Side-chain replacements in a minibinder against an HpcH/HpaI aldolase family protein

Target, an HpcH/HpaI aldolase/citrate lyase family protein from Enterobacteriaceae: HSLGKNDWPLVIIRPRHAEMGRWLKAHYDLSAVDGFVLPKFTLSSLAEWWDIMGGTHLCMMPTLETEDVFDVVQMRELATRLVEHPCHDRIIALRIGGNDLMNVVSLRRPRDLTLYDSPMGYVIKMLVSVFGPRDFALTAPVCEHIDDHAVMARELALDMAHGLVGKTAIHPGQIEVIQNALMVTQGEHSDALRILNSTQAVFKSQGAMCEPATHRRWAAGILDRARFYGLQNEQSADGIRLLTVTQHH

Starting binder, 71 residues: MESLEEIFEEYRRSRRRRGLDPFEVDFETLPSPPNSSAIFIVMYFDPDGFEEDLREARELARDFVLRLRRR

The binder lays two strands against the target, one pairing with Lys167 and Ala169, the other with Ile12 and Arg14. Its helices cover hydrophobic patches around target Pro172 and Leu24. All structures and outcomes here come from prediction, with nothing measured.

Each round starts from the template, the best design so far. Replaced residues are always the binder's, and the partners they touch are the target's.

We begin with Glu5→Tyr in the first helix, where the glutamate rests against His171. The change seems to do nothing for predicted binding. Tyrosine lies against the same histidine, so the ring apparently adds little, and Glu5 stays.

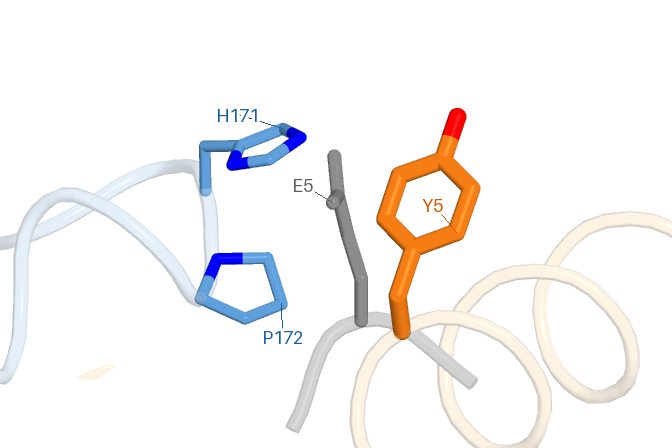
Glu5→Tyr beside target His171 and Pro172, with the old side chain gray, the new one orange and target residues blue. Dashes in these pictures mark polar contacts in a single prediction; the text follows the consensus of the predictions, so the two can differ.

Pro33→Arg replaces a loop residue that only grazes Phe228. This variant is predicted to come out far ahead of the template. Arginine lies along Leu10 and forms a salt bridge with Asp34, so the gain plausibly comes from a long, positive side chain reaching a carboxylate that proline cannot engage. This becomes the template.

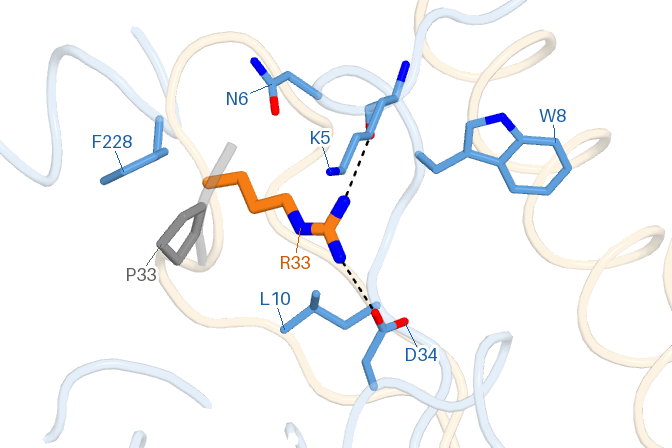
Pro33→Arg with target Leu10, Asp34 and Phe228.

Thr29→Ile alters a first-strand residue that pairs its backbone with Lys167 and touches Ile178. In the model, it performs on par with the template. Isoleucine preserves both contacts and adds Ile175, evidently too little to matter, and is not retained.

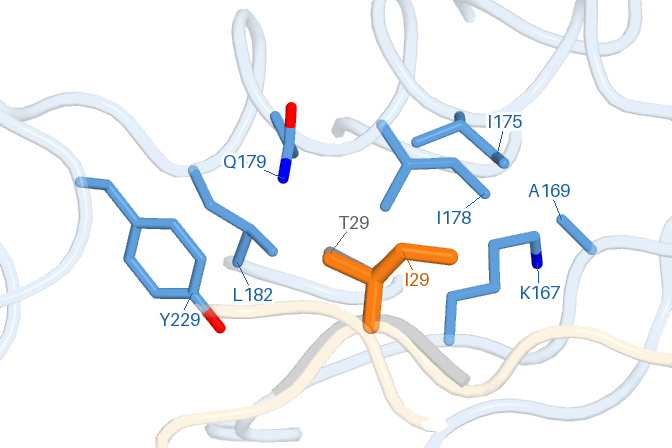
Thr29→Ile with target Lys167, Ile175 and Ile178.

Phe40→Leu takes out a second-strand ring seated among Pro9, Leu10, Ile12 and Met61. The predicted effect is a large decrease in binding. Leucine only skims Leu10 and Ile12, suggesting that this hydrophobic hollow needs the ring's size and reach.

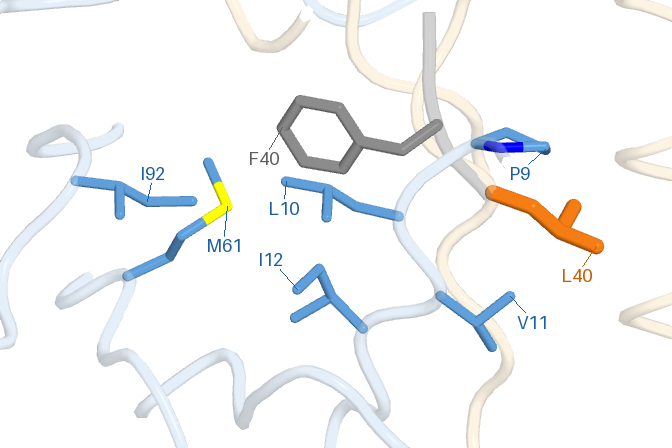
Phe40→Leu with target Pro9, Leu10, Ile12 and Met61.

Next is Asp26→Tyr/Asn35→Tyr/Ile41→Asp. Asp26 touches Thr168, Asn35 brushes Asn6 and Asp7, and Ile41 makes backbone hydrogen bonds with Leu10 and Ile12. According to the model, the combination probably lowers affinity sharply, and no reliable complex emerges. Aspartate is a poor strand former and could disturb the pairing at 41, though the three effects cannot be separated.

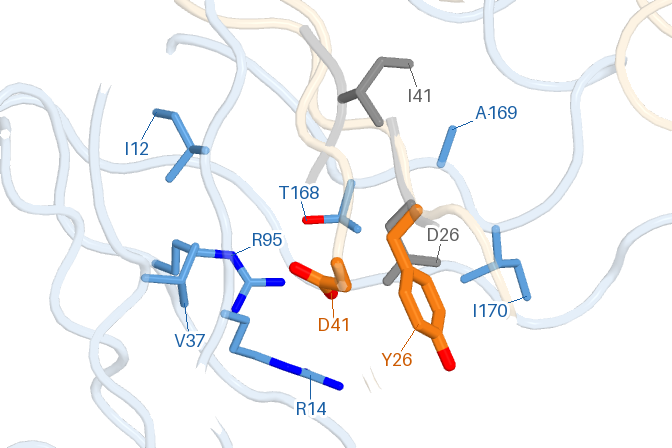
Asp26→Tyr and Ile41→Asp with target Ile12, Arg14 and Thr168.

In Leu4→Thr/Asp26→Lys/Ile39→Lys, the original leucine and isoleucine both lean on Ile175, and the aspartate on Thr168. Predicted affinity goes down steeply, with the binder's placement uncertain. Possibly the hydrophobic cover over Ile175 is missed, or Lys26 is repelled by target Arg14 and Arg95.

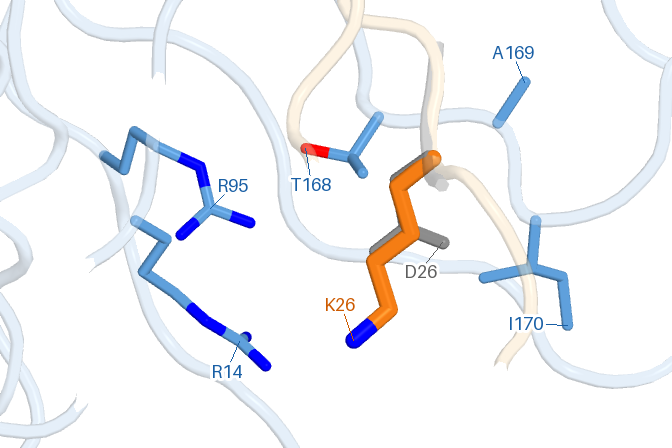
Asp26→Lys with target Arg14, Arg95 and Thr168.

Leu30→Trp/Ile41→Asp/Phe64→Leu involves a leucine that touches Thr139 and hydrogen-bonds through its backbone to Tyr229, the strand-pairing Ile41, and a ring covering Pro172 and Ile175. The set seems to hurt predicted binding badly, leaving no trustworthy pose. Ile41→Asp is again a suspect, but so are the added bulk at 30 and the reduced bulk at 64.

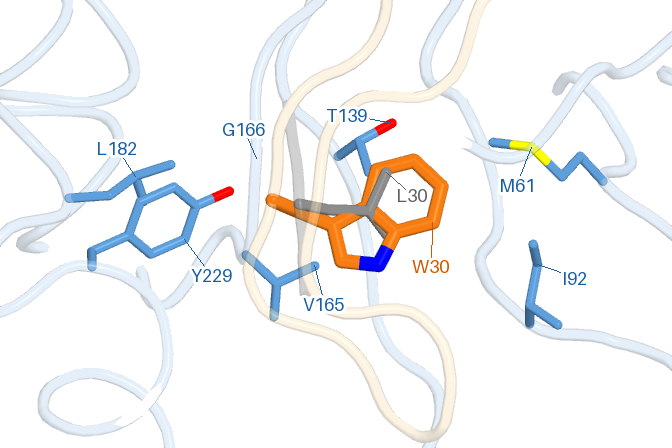
Leu30→Trp with target Met61, Thr139 and Tyr229.

Leu30→Tyr/Phe45→Ile/Arg71→Lys changes the same leucine, a ring touching Ile13, Met20 and Leu24, and an arginine bonded to Glu176 and Gln179. This variant should come out far behind the template in predicted binding. Tyrosine gains a hydrogen bond to the Ile92 backbone, but Ile45 reaches only Ile13, and Lys71 trades its predecessor's partners for Asn180. These losses, and the first helix's lost contacts, may outweigh the gains.

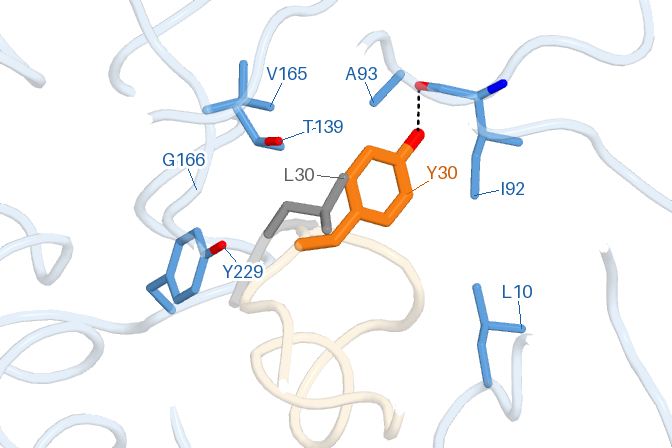
Leu30→Tyr with target Ile92, Ala93, Val165 and Tyr229.

In Leu4→Tyr/Glu28→Leu/Phe40→Gln, Leu4 starts against Ile175 and Phe40 in its hollow, while Glu28 forms a salt bridge with Arg95 and hydrogen bonds with Thr139 and Thr168. The modelled variant performs much worse than the template. Tyr4 still meets Ile175, but Leu28 cannot supply the polar network and Gln40 hardly touches Ile12. The binder shifts and its first strand loses its pairing with Lys167 and Ala169. Losing either Glu28 or Phe40 could be responsible.

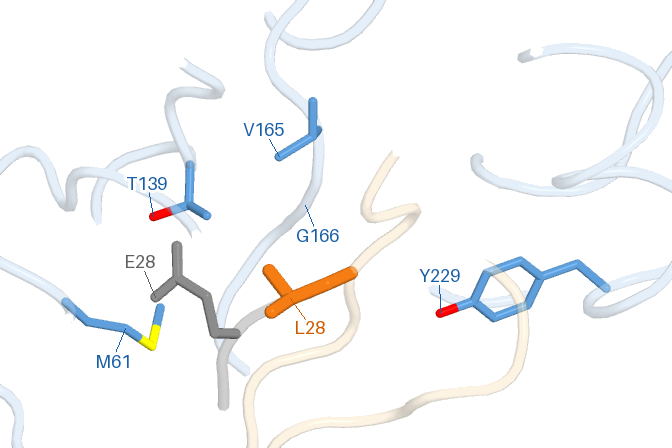
Glu28→Leu with target Met61, Thr139 and Tyr229, the earlier binder superimposed on the new pose.

Thr29→Ile/Ala38→Gly/Phe45→Pro revisits the threonine beside Ile178 and the ring on Ile13, Met20 and Leu24, along with an alanine against Phe228 and Tyr229. The prediction is a clear increase in binding. Ile29 now touches Ile175, Ile178, Gln179 and Tyr229, while Gly38 makes little contact. Pro45 keeps the ring's partners and adds Arg14 and Pro15. Glycine may make room for isoleucine, and proline may stiffen its loop, but neither is tested alone. All three enter the template.

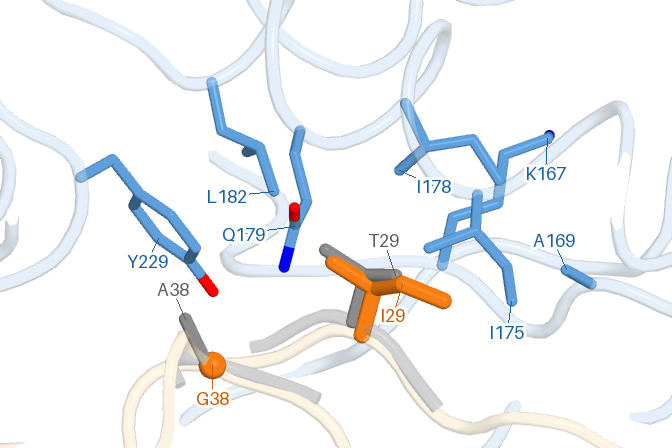
Thr29→Ile and Ala38→Gly with target Ile175, Ile178, Gln179 and Tyr229.

Val65→Gly removes a second-helix side chain that rests on Leu10. By the model's account, this probably does not alter affinity. Glycine only brushes Trp8 and Pro9, so the valine's contact looks dispensable, but the template keeps it.

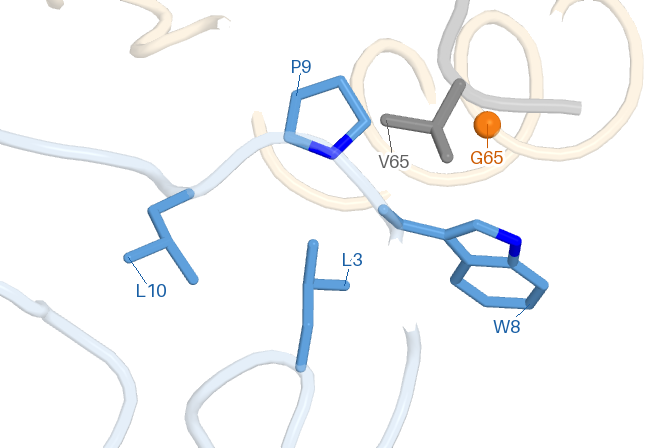
Val65→Gly with target Trp8, Pro9 and Leu10.

Pro31→Met/Pro45→Glu/Arg69→Trp replaces a proline against Val165, Phe228 and Tyr229, the newly installed proline, and an arginine with no consistent partner. Computed affinity falls a long way. In a shifted pose, Met31 reaches Met160 and Leu182, Glu45 forms a salt bridge with Arg16, and Trp69 finds His1 and Leu3. These contacts apparently cannot make up for the prolines' packing, and Glu45 abandons the Met20 and Leu24 patch altogether.

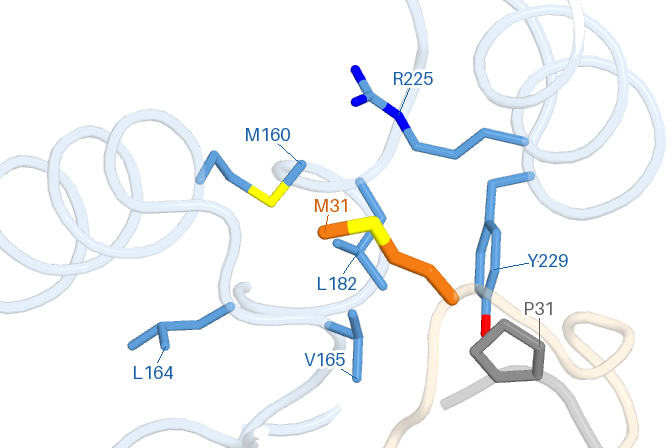
Pro31→Met with target Met160, Val165 and Leu182, the earlier binder superimposed on the new pose.

In Leu30→Lys/Phe50→Leu/Ala57→Lys, Leu30 starts among Met61, Ile92, Ala93 and Thr139. Phe50 covers target Ile13, Leu24, Tyr28 and Leu30, and Ala57 meets Val11. The trio seems to hurt greatly, and the model cannot place the binder with confidence. Putting two charges against largely nonpolar surfaces while shrinking a ring is a plausible collective cause.

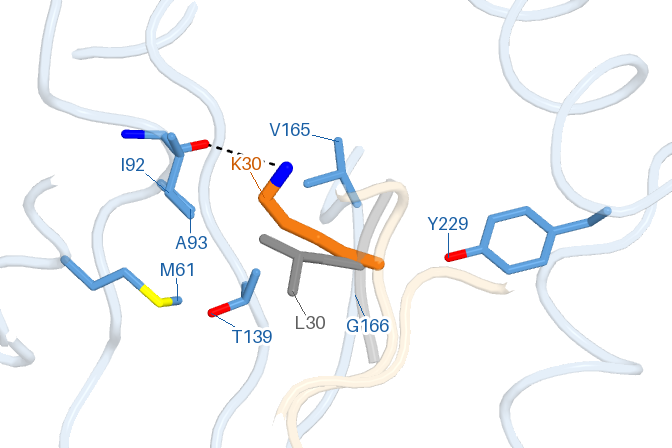
Leu30→Lys with target Met61, Ile92, Ala93 and Thr139.

Phe64→Ser exchanges the ring lying over Pro172 and Ile175. The variant is expected to fall far behind the template. Serine finds no lasting partner, and binder Phe27 loses its packing on Ala169 and His171, suggesting that Phe64 both covers the target and supports a wider hydrophobic cluster.

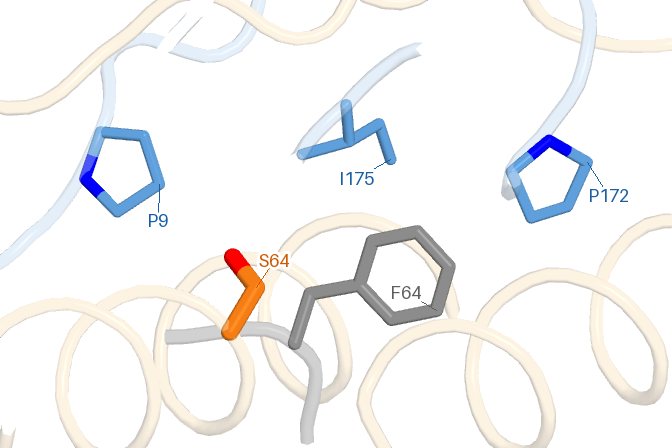
Phe64→Ser with target Pro9, Pro172 and Ile175.

Leu68→Phe changes a second-helix residue that lies against Glu176. Its predicted performance is much worse than the template's. The ring touches Leu242 instead, and binder Leu4 and Glu5 lose their contacts with Ile175, Pro172 and Gly173. The extra bulk may be displacing the first helix.

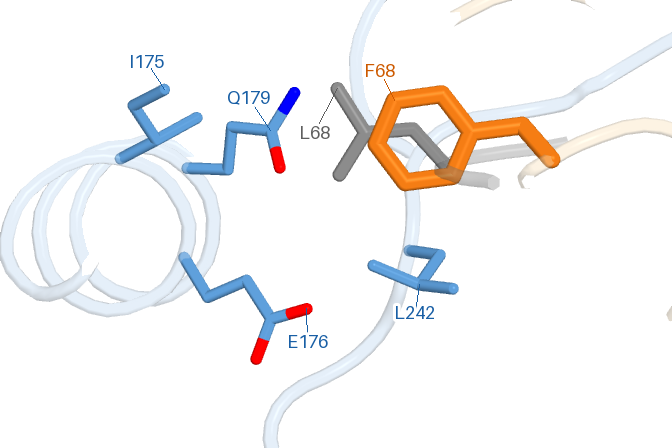
Leu68→Phe with target Ile175, Glu176 and Leu242.

Ile29→His replaces the residue paired with Lys167 and nestled among Ile175, Ile178, Gln179 and Tyr229. The computed change in binding is a large decrease. Histidine ends up against Phe228 and Tyr229, the backbone pairing is lost and the binder shifts. Threonine and isoleucine both hold this strand in place, so a compact, beta-branched side chain probably suits it better than a polar ring.

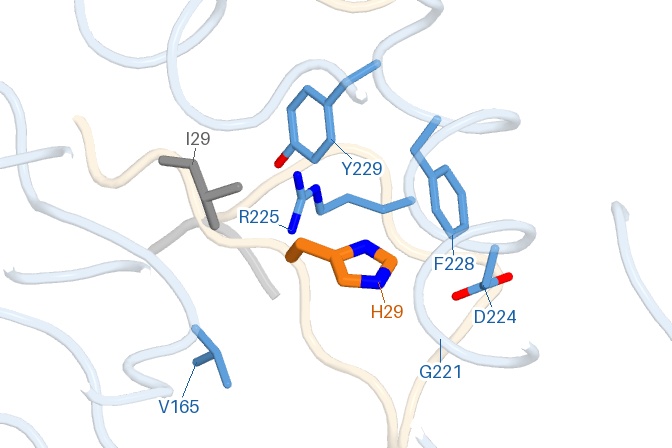
Ile29→His with target Phe228 and Tyr229, the earlier binder superimposed on the new pose.

Leu30→Met returns to the leucine among Met61, Ile92, Ala93 and Thr139. The model suggests that affinity probably stays where it is. Methionine touches Ala93, Thr139 and Val165 and keeps the backbone bond to Tyr229, apparently an even trade between similar hydrophobic side chains. Leucine stays.

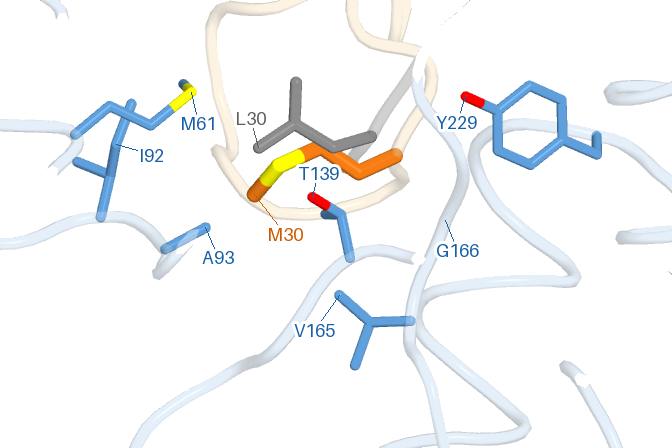
Leu30→Met with target Ala93, Thr139, Val165 and Tyr229.

The best design carries Thr29→Ile/Pro33→Arg/Ala38→Gly/Phe45→Pro. Its interface is confidently modelled, and it is predicted to bind far better than the start.

Final binder: MESLEEIFEEYRRSRRRRGLDPFEVDFEILPSRPNSSGIFIVMYPDPDGFEEDLREARELARDFVLRLRRR

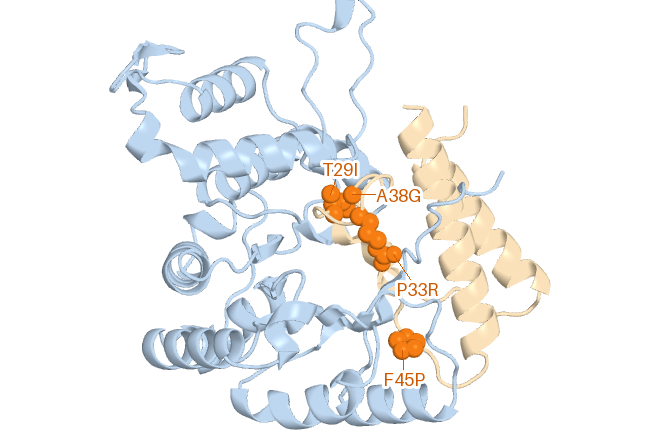
The final complex, target pale blue and binder pale orange, with side chains that differ from the start as orange spheres.

The predictions favor a binder that keeps both strands paired with the target and surrounds them with closely fitted hydrophobic side chains. Single replacements support phenylalanine at 40 against Leu10 and Ile12, phenylalanine at 64 over Pro172 and Ile175, a beta-branched residue at 29, leucine or methionine at 30, and leucine over phenylalanine at 68. Arginine at 33 gives the largest predicted gain, although its contacts with Leu10 and Asp34 are not evident in the final model, which leaves its mechanism uncertain.

Combined replacements argue more tentatively for keeping binder Glu28 against target Arg95, Thr139 and Thr168, along with binder Pro31, Gly38, Ile41, Pro45 and Phe50. Positions 5 and 65 tolerate the changes tried. The predictions discourage shrinking the rings at 40 and 64, placing rings at 29 or 68 and, less certainly, introducing charge on hydrophobic patches or within the paired strands.